User: The target is the N-terminal domain-containing delta/epsilon subunit of the ATP synthase F1 complex from Candidatus Amesbacteria: MAKLALQVEVRSRQGLMFEGELFALSSFNKTGPFDVLPTHTNFITMIKDKLTLRRQDGRTEEINVADGVMMVEGNKVKVFLGITKT

The starting binder is a nanobody: EVQLVESGGGQVETGGSLRLSCQASGSISRFSLVAWFRQRPGKEREFVATIVIKDGETTYGSSVKGRFTISRDNAKSTVYLQMNSLKPEDTAVYYCYAIRGAKASWGQGTQVTVSS

Predicted structure:
């Protein structure tokens, strides 16, 4: 039984902000907007501006992003926000 | 932004077939993903099928796998849902959904009713 889902964890310096199953993610890097789908791709990117969490029913939640890193491995995604110190 | 218009809904007997269409106002070649969702009476909206535009990879919900087929025609800017072996439990409003450039769009929905 194939299931279209990302397993996502979003953390900041203050701790866990989100953990759960999502249909997709969207964010921005220096090349522009991009989308993460459960398609077994692997990559790491810096992110900025906004992280959009797309739920299985199509509802969305947004987190503002000053700076962060996103790591994608297959259907697993880890996001760390607030990585730059002043 | 992109507008999505569904068509092809209607009433059909159990065991019958329907083909839904989702026509986009612009080229679908720039989309990340197009999907079909449905909302059955009294239920939350649920995932039905997806197609990843870049490589054509498809995924189906477990209740429709083997009976439904998602496909596309880039020249017509259209995504289809072929629904075979329909059951009363497939009665729902079916919605087209697309992601492009960190934005999502929904169609207005088309009603499918499967009678016994």
């Amino acid at each position: 039984m194939a299931k279209l889902a990302l397993q996502v964890e979003v953390r900041s310096r203050q701790g866990l902000m989100f953990e759960g199953e999502l249909f997709a993610l969207s964010s921005f890097n220096k090349t522009g907007p991009f989308d993460v789908l459960p398609t077994h791709t692997n990559f790491i990117t810096m992110i900025k501006d906004k992280l959009t969490l797309r739920r299985q029913d199509g509802r969305t939640e947004e987190i503002n992003v000053a700076d962060g890193v996103m790591m994608v491995e297959g259907n697993k995604v880890k996001v760390f926000l607030g990585i730059t110190k002043t | 932004e992109v507008q999505l218009v569904e068509s092809g809904g209607g009433q059909v007997e159990t065991g019958g077939s329907l083909r839904l269409s989702c026509q986009a106002s612009g080229s679908i070649s720039r989309f990340s993903l197009v999907a079909w969702f449905r909302q059955r009476p009294g239920k939350e909206r649920e995932f039905v099928a997806t197609i990843v535009i870049k490589d054509g990879e498809t995924t189906y919900g477990s209740s429709v796998k083997g009976r439904f087929t998602i496909s596309r025609d880039n020249a017509k800017s259209t995504v289809y849902l072929q629904m075979n072996s329909l059951k009363p439990e497939d009665t729902a409003v079916y919605y087209c959904y697309a992601i492009r450039g960190a934005k999502a769009s929904w169609g207005q929905g088309t009603q499918v009713t499967v009678s016994s």

Where do they meet?

Expert: The site spans target strands and loops. A hydrophobic patch of Leu4, Phe23 and Leu37 meets the nanobody's CDR1, CDR2 and framework, along with Tyr97 of CDR3. Nearby, the target's Asp35 and Arg54 form hydrogen bonds with the CDR3 backbone. Numbering is sequential along each chain, not by an antibody scheme. The structures are models, and every effect on binding comes from a computed interface score rather than an experiment.

User: The first trial is Ile99Val, in the binder's CDR3. How does it fare?

Expert: Ile99Val scores far below the starting design. Isoleucine rests against the target's Asp35 and Arg54, whereas the valine variant cannot be placed reliably. Valine is only one carbon smaller, which suggests that this spot needs to be filled closely.

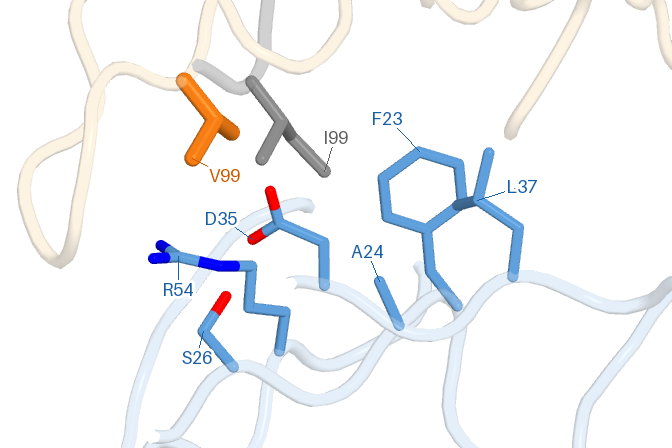
Ile99Val near the target's Phe23, Asp35 and Arg54, with the old side chain in gray, the new one in orange and target residues in blue. Throughout, dashed lines are the polar contacts of just the one model drawn; a bond that most other predictions lack is treated as absent in the text.

User: What about Thr59Asn in CDR2?

Expert: Predicted affinity falls with Thr59Asn. Threonine touches the target's Leu4, and with asparagine the model gives no dependable binding position. A polar amide is probably a poorer neighbor for leucine than threonine's methyl group.

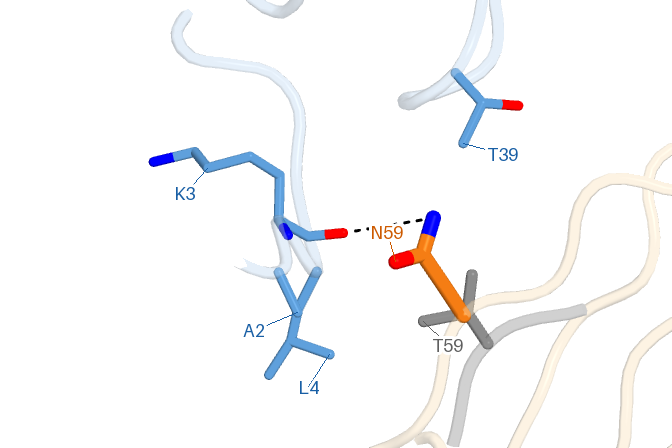
Thr59Asn with the target's Lys3, Leu4 and Thr39.

User: And Tyr97Glu in CDR3?

Expert: Tyr97Glu is a large predicted loss. The tyrosine ring lies against the target's Phe23, while the variant's placement is uncertain. Glutamate would replace an aromatic contact with a charge beside a hydrophobic ring, a likely reason for the drop.

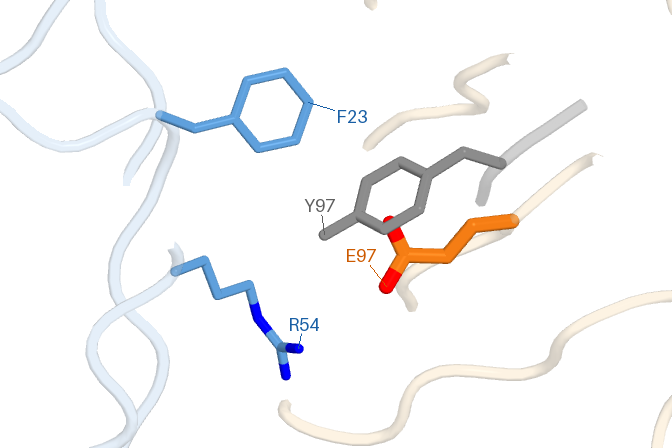
Tyr97Glu with the target's Phe23 and Arg54.

User: How does Ser32Asn in CDR1 compare?

Expert: It ranks worse than the start, which is still the best design so far. Serine both hydrogen-bonds to the target's Asp35 and nestles against it; asparagine keeps only the bond. Elsewhere, the binder's Gly101 gains a backbone hydrogen bond to Asp35, but its Ile99 loses touch with the target's Arg54. The longer side chain may disturb the local fit.

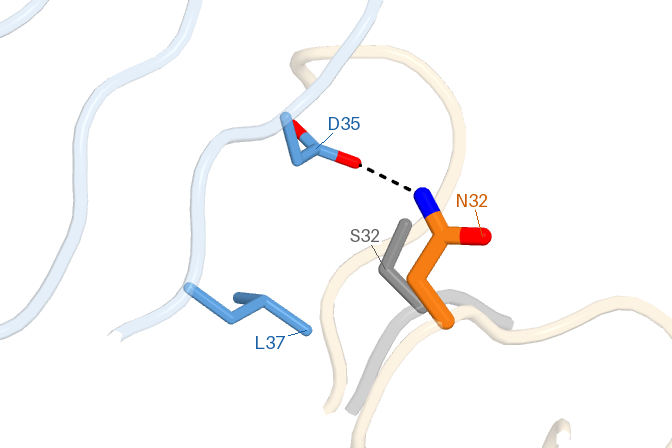
Ser32Asn with the target's Asp35 and Leu37.

User: What does Ser32Tyr do at the same position?

Expert: Ser32Tyr is far inferior by the score. No trustworthy complex emerges, so the new contacts are unknown. Tyrosine retains a hydroxyl, but carries it at the end of a bulky ring, presumably too far out to copy serine's bond to the target's Asp35.

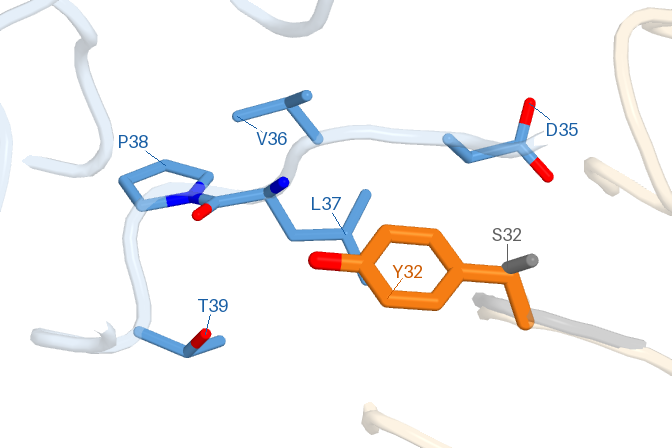
Ser32Tyr, laid onto the earlier design's pose, with the target's Asp35, Leu37 and Pro38.

User: What happens with Ala102Ser in CDR3?

Expert: Predicted affinity falls sharply. Alanine sits against the target's Phe28 and Pro33, and its backbone hydrogen-bonds to Asp35 and Arg54. The serine variant has no reliable placement. An added hydroxyl may be hard to accommodate in such a close, partly nonpolar setting.

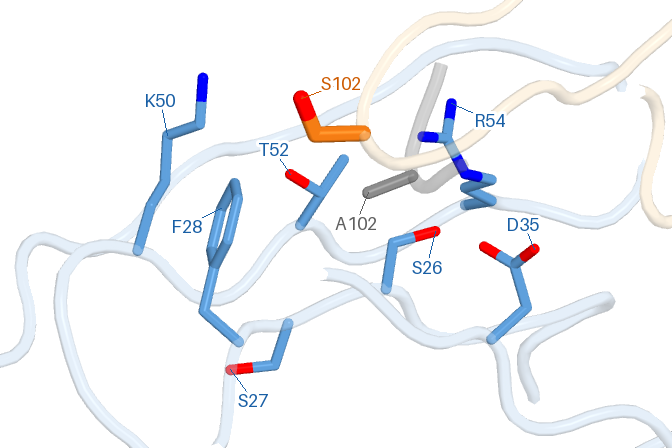
Ala102Ser with the target's Ser26, Phe28, Asp35 and Arg54.

User: Does Tyr97Trp change anything?

Expert: Tyr97Trp ranks far worse than the start. Tyrosine's contact with the target's Phe23 gives way to an uncertain model. Tryptophan is aromatic too, so together with the glutamate result this suggests that the position depends on tyrosine's particular size and shape.

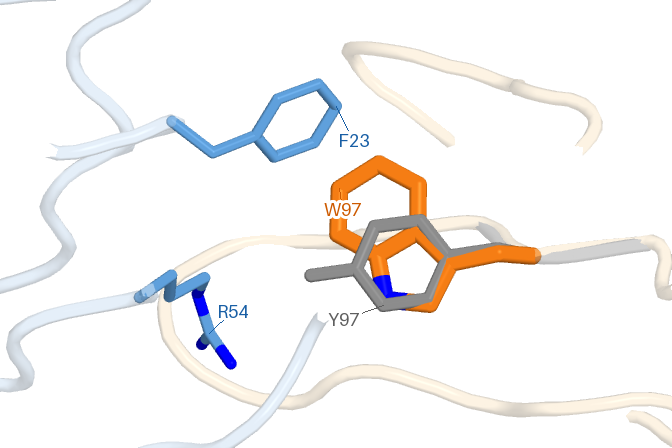
Tyr97Trp, laid onto the earlier design's pose, with the target's Phe23 and Arg54.

User: How about Arg100Lys in CDR3?

Expert: Arg100Lys scores above the start and becomes the best design so far. Both side chains are positive, and both residues only graze the target's Asp35. The visible change is next door, where the binder's Gly101 gains a backbone hydrogen bond to Asp35. Lysine may let the loop settle differently, though that bond also appears with Ser32Asn and so cannot guarantee a gain.

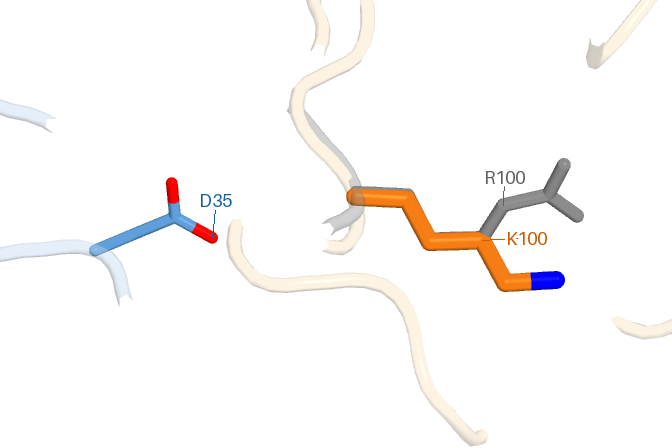
Arg100Lys with the target's Asp35.

User: With Lys100 in place, what does Ala102Val do?

Expert: Ala102Val brings a large predicted loss against the best design so far. The variant cannot be positioned with confidence. Since polar serine and nonpolar valine both fare badly, size is the likely common problem: anything beyond alanine's methyl may push the backbone away from the target's Asp35 and Arg54.

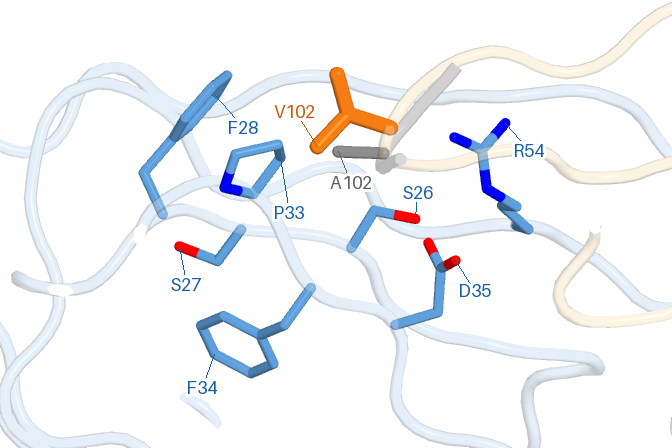
Ala102Val with the target's Phe28, Pro33, Asp35 and Arg54.

User: And Gly101Arg, in the same loop?

Expert: Predicted affinity rises with Gly101Arg, so it is carried forward with Lys100. Arginine keeps glycine's backbone hydrogen bond to the target's Asp35 and adds contact with Pro33. In the binder's framework, Arg45 also gains a hydrogen bond to the backbone of the target's Asp57. The benefit plausibly comes from the extra contact surface, as no salt bridge from the new arginine appears.

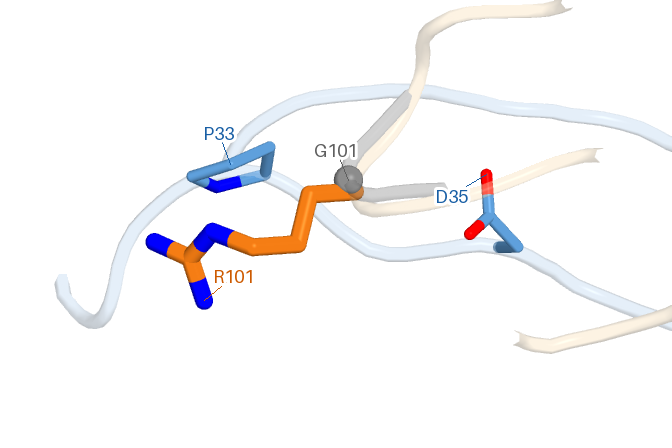
Gly101Arg with the target's Pro33 and Asp35.

User: What is the effect of Val52Phe in CDR2?

Expert: Val52Phe is superior by the score and joins the best design so far. Valine reaches only the target's Leu37, while phenylalanine spreads across Leu4, Leu37, Pro38 and Thr39. The binder's Ser32 also picks up contact with Leu37, although its Thr50 loses contact with the target's Phe23. The ring appears to cover a largely hydrophobic surface that valine is too short to reach.

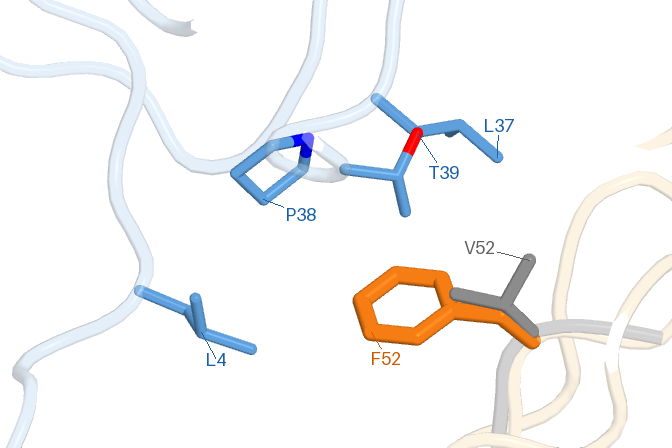
Val52Phe with the target's Leu4, Leu37, Pro38 and Thr39.

User: How does that design respond to Ile99Phe?

Expert: Ile99Phe scores far below it. Isoleucine's fit against the target's Asp35 and Arg54 is replaced by a model too uncertain to interpret. With both a smaller and a larger hydrophobic residue faring poorly, the space seems closely matched to isoleucine.

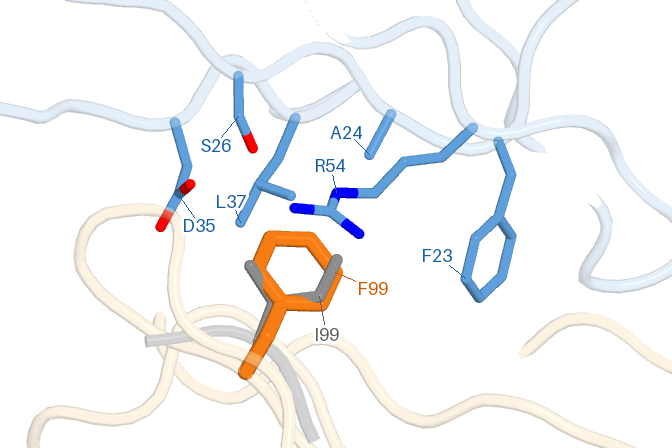
Ile99Phe with the target's Phe23, Asp35, Leu37 and Arg54.

User: And Thr59Phe?

Expert: Thr59Phe leaves the score about level, so threonine stays. Phenylalanine touches the target's Leu4 just as threonine does, and finds no new partner. Taken with the asparagine result, this suggests that some nonpolar surface matters here but extra bulk adds little.

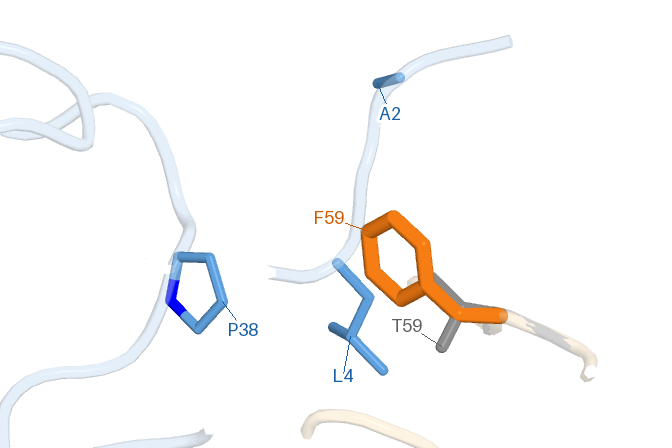
Thr59Phe with the target's Ala2, Leu4 and Pro38.

User: What comes of Leu33Phe in CDR1?

Expert: Predicted affinity falls steeply with Leu33Phe. Leucine contacts both Phe23 and Leu37 of the target, and the phenylalanine variant yields no credible arrangement. A larger, rigid ring may not fit where leucine already meets both residues.

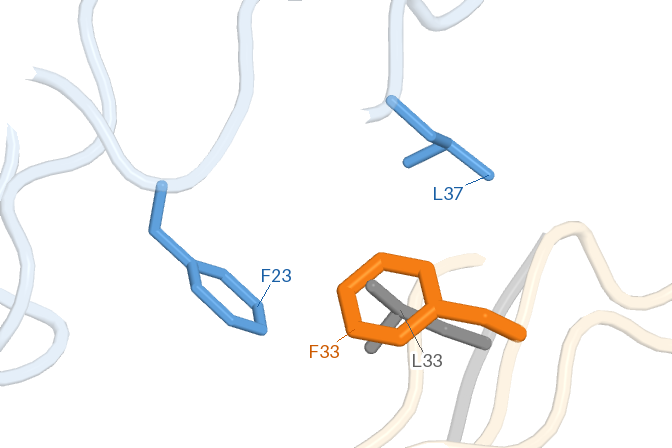
Leu33Phe with the target's Phe23 and Leu37.

User: How does Ser32Thr rank?

Expert: It ranks worse than the best design so far. Threonine keeps serine's hydrogen bond to the target's Asp35 and its contacts with Asp35 and Leu37. The losses lie elsewhere: the binder's Leu33 parts from Leu37, and its Phe52 from the target's Pro38 and Thr39. The extra methyl may shift the neighboring contacts, consistent with every larger residue tried here scoring below serine.

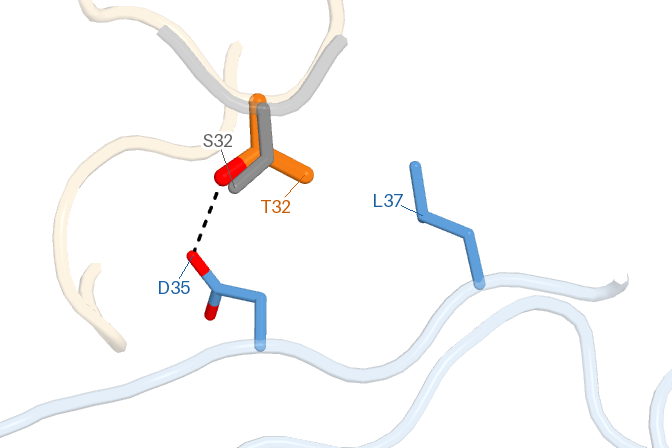
Ser32Thr with the target's Asp35 and Leu37.

User: What about Ala104Thr in CDR3?

Expert: Ala104Thr makes essentially no difference to predicted affinity and is not kept. Alanine only brushes the target's Arg54, whereas threonine forms a hydrogen bond with it. Meanwhile, the binder's Phe52 loses contact with the target's Leu4. The two changes may offset each other, or the new bond may simply be worth little.

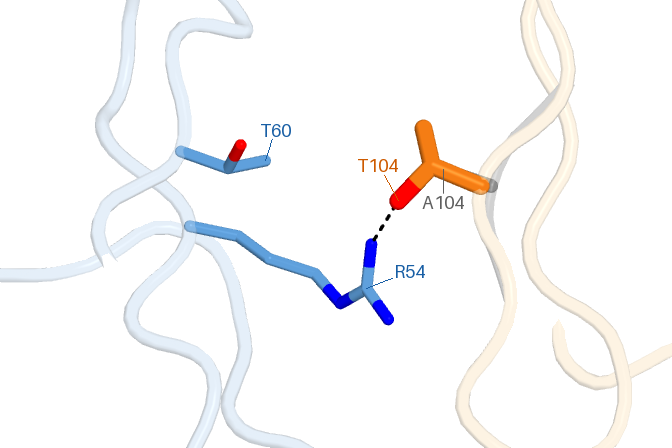
Ala104Thr with the target's Arg54 and Thr60.

User: Which design comes out best overall?

Expert: The one combining Val52Phe, Arg100Lys and Gly101Arg. It ranks far better than the start, and its interface is predicted with confidence.

Its sequence is: EVQLVESGGGQVETGGSLRLSCQASGSISRFSLVAWFRQRPGKEREFVATIFIKDGETTYGSSVKGRFTISRDNAKSTVYLQMNSLKPEDTAVYYCYAIKRAKASWGQGTQVTVSS

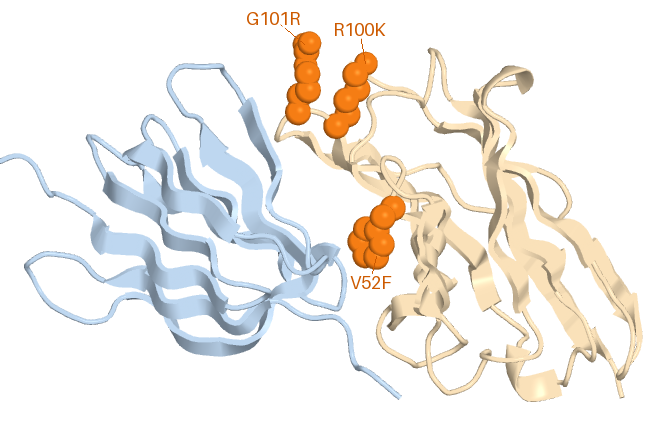
The whole final complex, with the target in pale blue, the binder in pale orange and the side chains that differ from the start as orange spheres.

User: What does this target want from a binder?

Expert: The predictions favor close hydrophobic coverage of the target's Leu4, Phe23 and Leu37. On the binder, that means leucine at 33, tyrosine at 97 and an aromatic ring at 52 that extends to the target's Pro38 and Thr39. Framework residues Phe37 and Phe47 also meet the target's Phe23, though neither is varied here. Binder position 59 accepts threonine or phenylalanine beside Leu4.

Around the target's Asp35 and Arg54, the predictions favor a precise fit: serine at binder position 32 for its hydrogen bond, isoleucine at 99, and alanine at 102, whose backbone bonds to both. Lysine is preferred to arginine at 100, and arginine at 101 adds contact with the target's Pro33 while keeping a backbone bond to Asp35.

By the same predictions, avoid extra bulk at binder positions 32, 33 and 102, resizing Ile99, glutamate or tryptophan at 97, and asparagine at 59. Added size is favored where it reaches new target surface while preserving the main contacts, as at 52 and 101; a new hydrogen bond alone need not bring a predicted gain.